# Side-chain substitutions in a minibinder against a MerR-type helix-turn-helix protein

A helical protein surface that mixes charged and nonpolar groups poses a problem of compensation: a binder must cover nonpolar area while replacing the water it strips from polar groups. The target here was an HTH merR-type domain-containing protein from Alphaproteobacteria, possibly a single domain of it, and the binder had 63 residues.

Target sequence: MSHKHPSISAADSRTYTISELAREFGVTPRALRFYEDKDMLHPARDGMMRVYSNRDRARLTIIVRLKRLGLPLADIREILDLYALNDGKRAQTRMMLEKFRKQVKELEIQREDIDTALGELRKGIVWLEGLVDQVGPTEEGKRQAAAYEAVARRQLDEV

Starting binder: MDEVIREVAKQTGLTERQVRRFLRRNPSRAFRKGREALVKYLVRYLKRHRDNEEEEDAEEDDD

The predicted pose of the binder on its target:
């Protein structure tokens, strides 16, 4: 009699399904397939199923983190390509530094745009607060409230 | 705005639908005064982020 010992459990220690990774990282299975199409992830195949390794999970961690910082997918792909090179840490660090500097400048531009939007909203709030204070029982108050409301709606819609 | 969208699509190679979707999802990026300044900004930004718009296309195909 002989006993066969199961060799390894790939799903528990080293491998992940598309559904497991999608759930863990809060992304869709289609996003994972898109990253594969862009050579950012390299799952193996077991029949029709994609099998993601710990290396794929590490790459996805990088993708999600840098995407949250707003880096373009193309830049993230270049960073991941340097991870594939042995002894590429200095080149990777230099590339990441340059891409992070570029992204800081982009976020500063976005902050300026957000500040503009906030200023416009604050003006709209002042207009609307005045409308609330002027609404009264007289016919003049009703007409003023309608006029303020129309102007405020146009200002908000022009954005 | 349709002229902005058309010109940005022309200069980036994106479709007008992709540009319109981007502006709908990123309204703060449409606040620049002046049509030419807005077009220049959007063209520069979207050329860097072309693959992101391709990702959005893939996500929408599930709908």
């Amino acid at each position: 009699m002989s006993h066969k010992h199961p060799s390894i459990s790939a799903a528990d220690s080293r491998t992940y399904t598309i559904s497991e990774l999608a759930r863990e990282f809060g992304v869709t299975p289609r996003a994972l397939r898109f990253y594969e199409d862009k050579d950012m992830l390299h799952p193996a195949r077991d029949g029709m199923m994609r099998v993601y390794s710990n290396r794929d999970r590490a790459r996805l961690t990088i993708i999600v983190r840098l995407k949250r910082l707003g880096l373009p997918l193309a830049d993230i792909r270049e960073i991941l390509d340097l991870y594939a090179l042995n002894d590429g840490k200095r080149a990777q660090t230099r590339m990441m530094l340059e891409k992070f500097r570029k992204q800081v400048k982009e976020l500063e531009i976005q902050r300026e745009d957000i500040d503009t939007a906030l200023g416009e909203l604050r003006k709209g709030i002042v207009w609307l607060e005045g409308l609330v204070d002027q609404v009264g029982p007289t016919e003049e108050g009703k007409r003023q409230a309608a006029a303020y409301e129309a102007v405020a709606r146009r200002q908000l819609d022009e954005v | 705005m349709d002229e902005v969208i058309r010109e940005v699509a022309k200069q980036t190679g994106l479709t007008e639908r992709q540009v319109r979707r981007f502006l709908r999802r990123n309204p703060s990026r449409a606040f620049r005064k002046g049509r030419e300044a807005l077009v220049k900004y959007l063209v520069r930004y979207l050329k860097r982020h072309r693959d992101n718009e391709e990702e959005e296309d893939a996500e929408e195909d599930d709908d």

Nothing was measured in the laboratory, and all structures and effects were computed predictions. Each step mutated the binder and was compared with the parent sequence, meaning the best design up to that point.

## 1. D51E

D51 lay in helix 4 of the starting binder, which had no reliable modelled pose and thus no assignable contacts. Predicted affinity for the target improved after D51E. E51 formed salt bridges with target K38 and R77 and packed against K38 and L73. The extra methylene probably brought the carboxylate within reach of both cations. The mutation was carried forward.

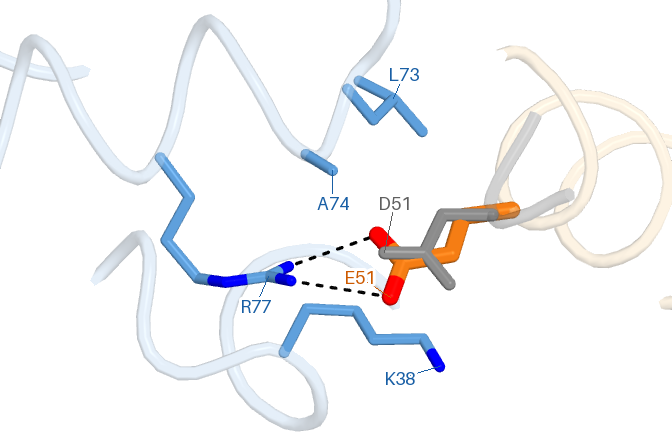
D51E with target K38, L73, A74 and R77; in the close-ups, the old side chain is gray, the new one orange and target residues blue. Only one of the repeated predictions is pictured each time, with dashes for its possible hydrogen bonds; some don't hold up in repeat predictions, and the text doesn't count them.

## 2. R48E+E55N

In helix 4, R48 paired with target D75 and lay against P72 and the like-charged K102. E55 contacted target F34 and Y35, hydrogen-bonded to Y35 and paired with K67. The model indicated severely impaired binding for R48E+E55N, with no dependable pose. Repulsion between E48 and target D75 was a plausible cause, but neither mutation was isolated.

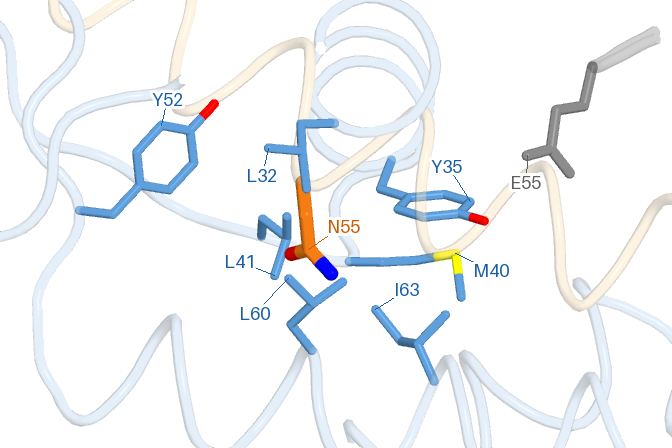
E55N, overlaid on the parent pose, with target residues including L32, Y35 and M40.

## 3. E59R

E59, in helix 4, hydrogen-bonded to target T28. Applied to the parent sequence, E59R disfavored predicted binding. The variant could not be placed reliably. A long cation may have been poorly suited to the neighborhood of target R30.

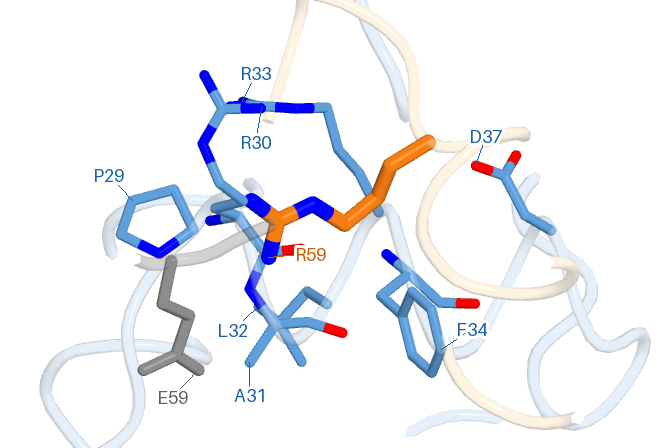
E59R, overlaid on the parent pose, with target residues including R30, A31 and R33.

## 4. Y45D

The helix 4 residue Y45 rested against target E106. According to the prediction, Y45D made the binder worse at holding the target. No trustworthy pose remained. Aspartate removed the ring's contact surface and would have put a negative charge near E106, and either effect could have contributed.

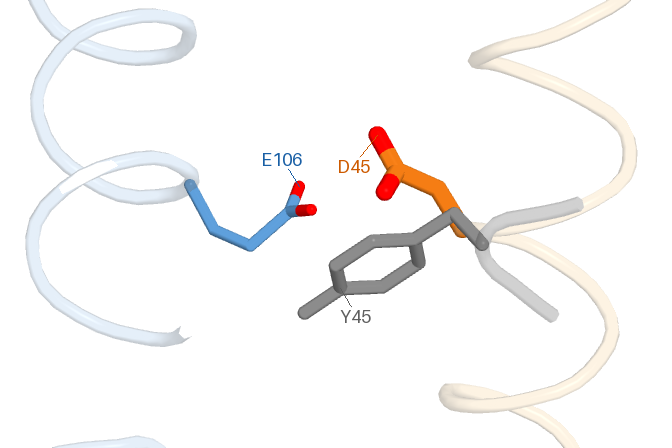
Y45D with target E106.

## 5. A58Y

A58, in helix 4, touched target R30 and formed a backbone hydrogen bond with it. The A58Y change seemed to hurt modelled binding. The pose became uncertain, suggesting that this close approach left too little room for an aromatic ring.

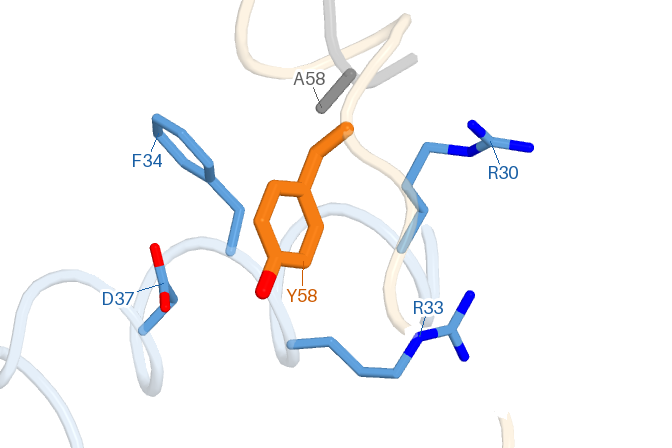
A58Y with target R30, R33, F34 and D37.

## 6. Y41A+E55R

Y41, in helix 4, hydrogen-bonded to target E106, while E55 engaged target F34, Y35 and K67. Predicted affinity fell sharply after Y41A+E55R, and no reliable pose emerged. Alanine could not supply the hydrogen bond, and arginine would have faced the like charge of target K67. Their contributions could not be separated.

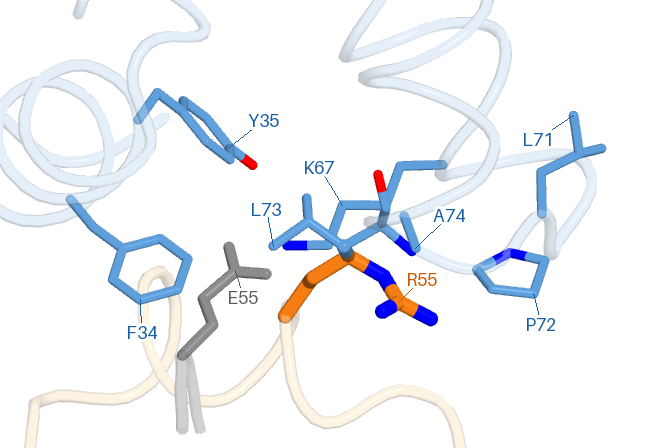
E55R with target residues including F34, Y35, K67 and L73.

## 7. E55L

E55 held a carboxylate beside the rings of target F34 and Y35, with polar bonds to Y35 and K67. Model output for E55L showed improved binding. L55 packed against target A31, F34, Y35 and L73, and binder D61 gained a backbone hydrogen bond to target R30. Covering this largely nonpolar patch apparently outweighed the lost polar bonds. L55 entered the parent sequence.

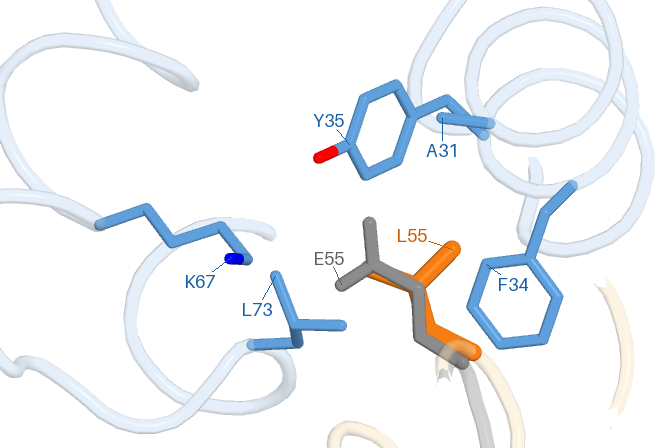
E55L with target A31, F34, Y35, K67 and L73.

## 8. R32K

R32, in a binder loop, formed a salt bridge with target D113. Applied to the parent sequence, R32K was about neutral for predicted binding. K32 made no persistent target contact, so the bridge probably contributed little, as is common for ion pairs exposed to water. R32 was kept.

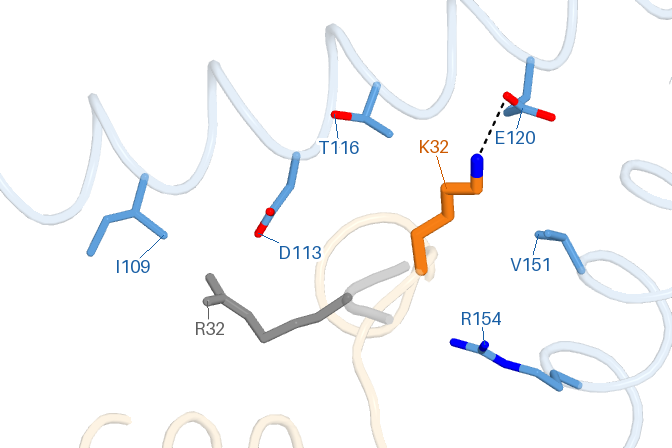
R32K with target residues including I109, D113, T116 and E120.

## 9. E59F

E59 still made its hydrogen bond to target T28. The prediction indicated that E59F left the binder less able to hold the target. F59 lay against target T28 and A31, but that bond disappeared, as did the one between binder D61 and target R30. The rigid ring may have displaced the end of helix 4.

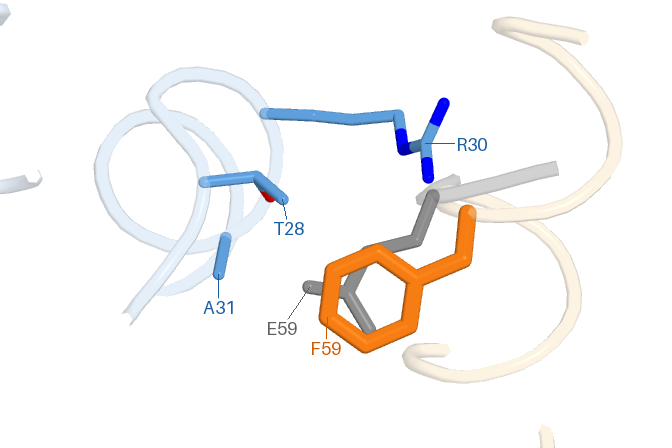
E59F with target T28, R30 and A31.

## 10. E59Y+D61Y

Near the end of helix 4, E59 hydrogen-bonded to target T28, and D61 made a backbone hydrogen bond with target R30. The E59Y+D61Y change seemed to hurt predicted binding greatly, leaving no credible pose. Aromatic bulk at position 59 was a suspect, given step 9, but D61Y was not tested alone.

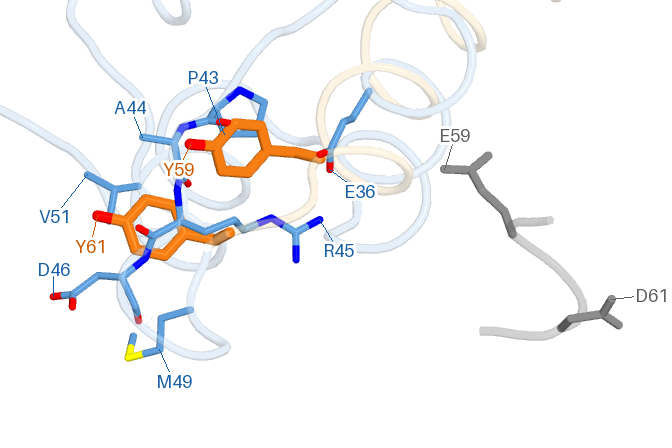
E59Y+D61Y, overlaid on the parent pose, with target residues including E36, R45 and M49.

## 11. Y41R

The parent's Y41 hydrogen-bonded to target E106. Computed affinity was essentially unchanged after Y41R. R41 formed a salt bridge with E106 and contacted target I109, so one polar partner for the carboxylate appeared to substitute for another. Y41 was retained.

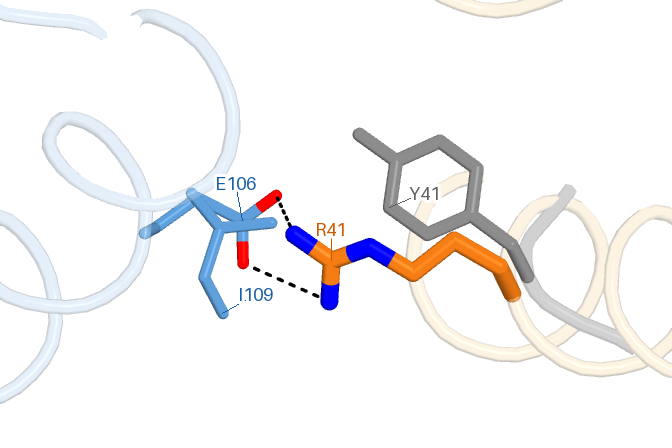
Y41R with target E106 and I109.

## 12. E59Q

The recorded partner of E59 remained target T28, through a hydrogen bond. The model gave practically unaltered binding for E59Q. The similarly sized amide preserved that bond, suggesting that negative charge was dispensable here. The parent sequence stayed the same.

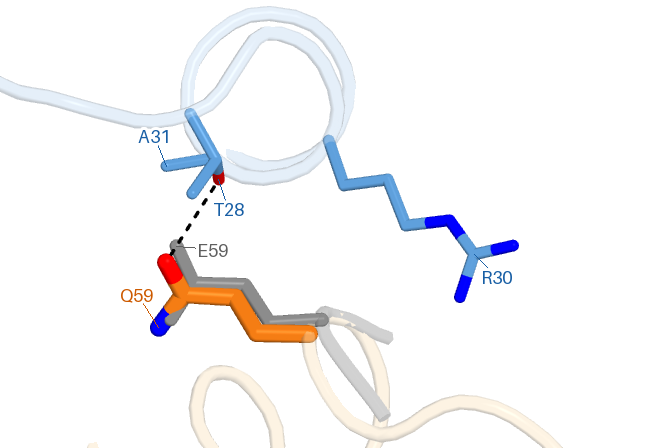
E59Q with target T28, R30 and A31.

## 13. N52D+E59L

N52, in helix 4, packed against target L73 and hydrogen-bonded to its backbone, while E59 bonded to target T28. Applied to the parent sequence, N52D+E59L favored predicted binding. D52 kept both L73 interactions and added a salt bridge with target K67, which had lost its earlier partner in step 7. L59 packed against target R30 and A31. Binder E51 lost contact with target L73, and binder D61 lost its bond to target R30.

The new ion pair, the aliphatic packing or both may have explained the gain. Both mutations were carried forward.

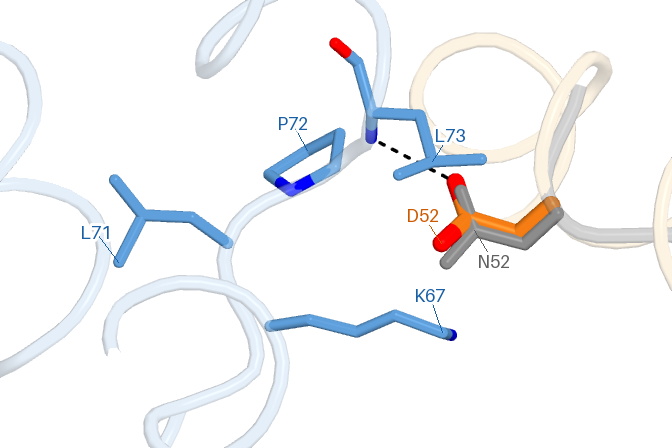
N52D with target K67, L71, P72 and L73.

## 14. R29Q+E54D

R29, in helix 3, paired with target E106 and both touched and hydrogen-bonded to Q110. E54, in helix 4, contacted target F34 and paired with K38. According to the prediction, R29Q+E54D weakened the binder's hold on the target. Q29 only grazed its former partners, and D54 kept F34 but lost the K38 bridge.

Elsewhere, binder E51 and D52 gained contacts with target L73 and P72, respectively, while binder A58 and D62 lost theirs with target R30 and R33. Both new side chains may have been too short, although neither was examined alone.

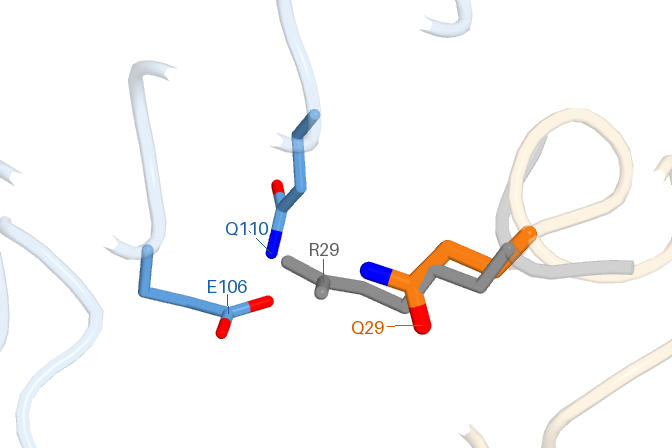
R29Q with target E106 and Q110.

## 15. E51K

E51 lay against target K38 and formed a salt bridge with R77. The E51K change seemed to damage modelled binding severely. No reliable pose was found, probably because lysine replaced an attractive ion pair with repulsion from both target cations.

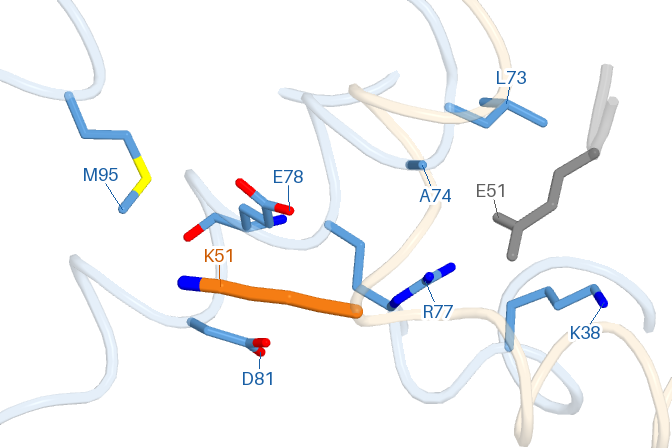
E51K, overlaid on the parent pose, with target residues including K38, L73 and R77.

## 16. R29F

R29 engaged target E106 through a salt bridge and Q110 through packing and a hydrogen bond. Predicted affinity rose after R29F. F29 lay against Q110, and binder Y41 gained contact with target I109. Broad packing may have served better here than polar bonds, which also made the lost E106 bridge an insufficient explanation for step 14. F29 was kept.

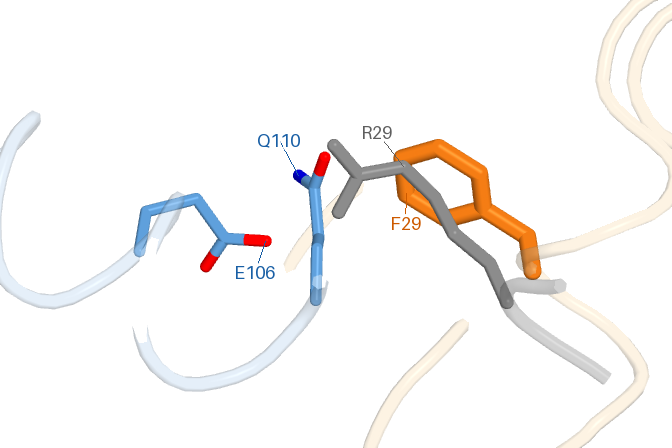
R29F with target E106 and Q110.

## Final design

The best design carried R29F+D51E+N52D+E55L+E59L. Its predicted binding far exceeded that of the start, and its interface was modelled with confidence.

Final binder: MDEVIREVAKQTGLTERQVRRFLRRNPSFAFRKGREALVKYLVRYLKRHREDEELEDALEDDD

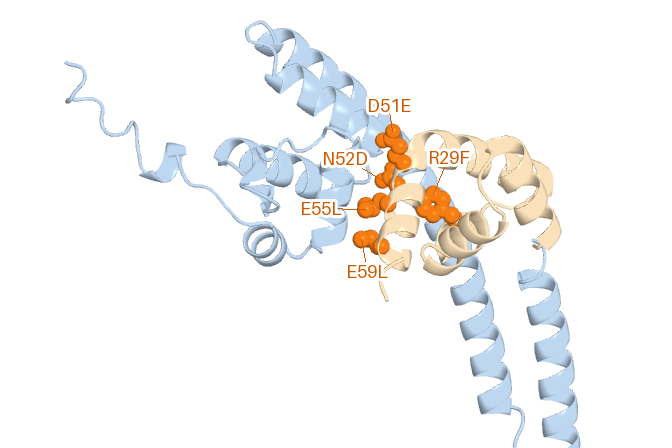
The final complex, with the target pale blue, the binder pale orange and side chains that differ from the start as orange spheres.

## What the predictions favored

Binder helix 4 carried most of the interface. The predictions favored leucine at position 55, against target A31, F34, Y35 and L73, with acidic residues nearby. Position 51 called for glutamate, rather than aspartate or lysine, to reach target R77. D52 and E54 paired with target K67 and K38, and R48 with target D75, although none was varied alone. Position 58 favored alanine over tyrosine. Position 59 tolerated glutamate or glutamine, and leucine was favored in combination with D52.

A second patch spanned target E106 to E120. There the predictions favored phenylalanine at binder position 29, tyrosine or arginine at 41, and tyrosine over aspartate at 45. Binder S28, F31 and K33 also made contacts but were untested, and the salt bridge from R32 appeared expendable.

The features to avoid, on these predictions, were like charges facing target K38, R77 or E106, aromatic bulk at binder positions 58 and 59, and arginine at 59.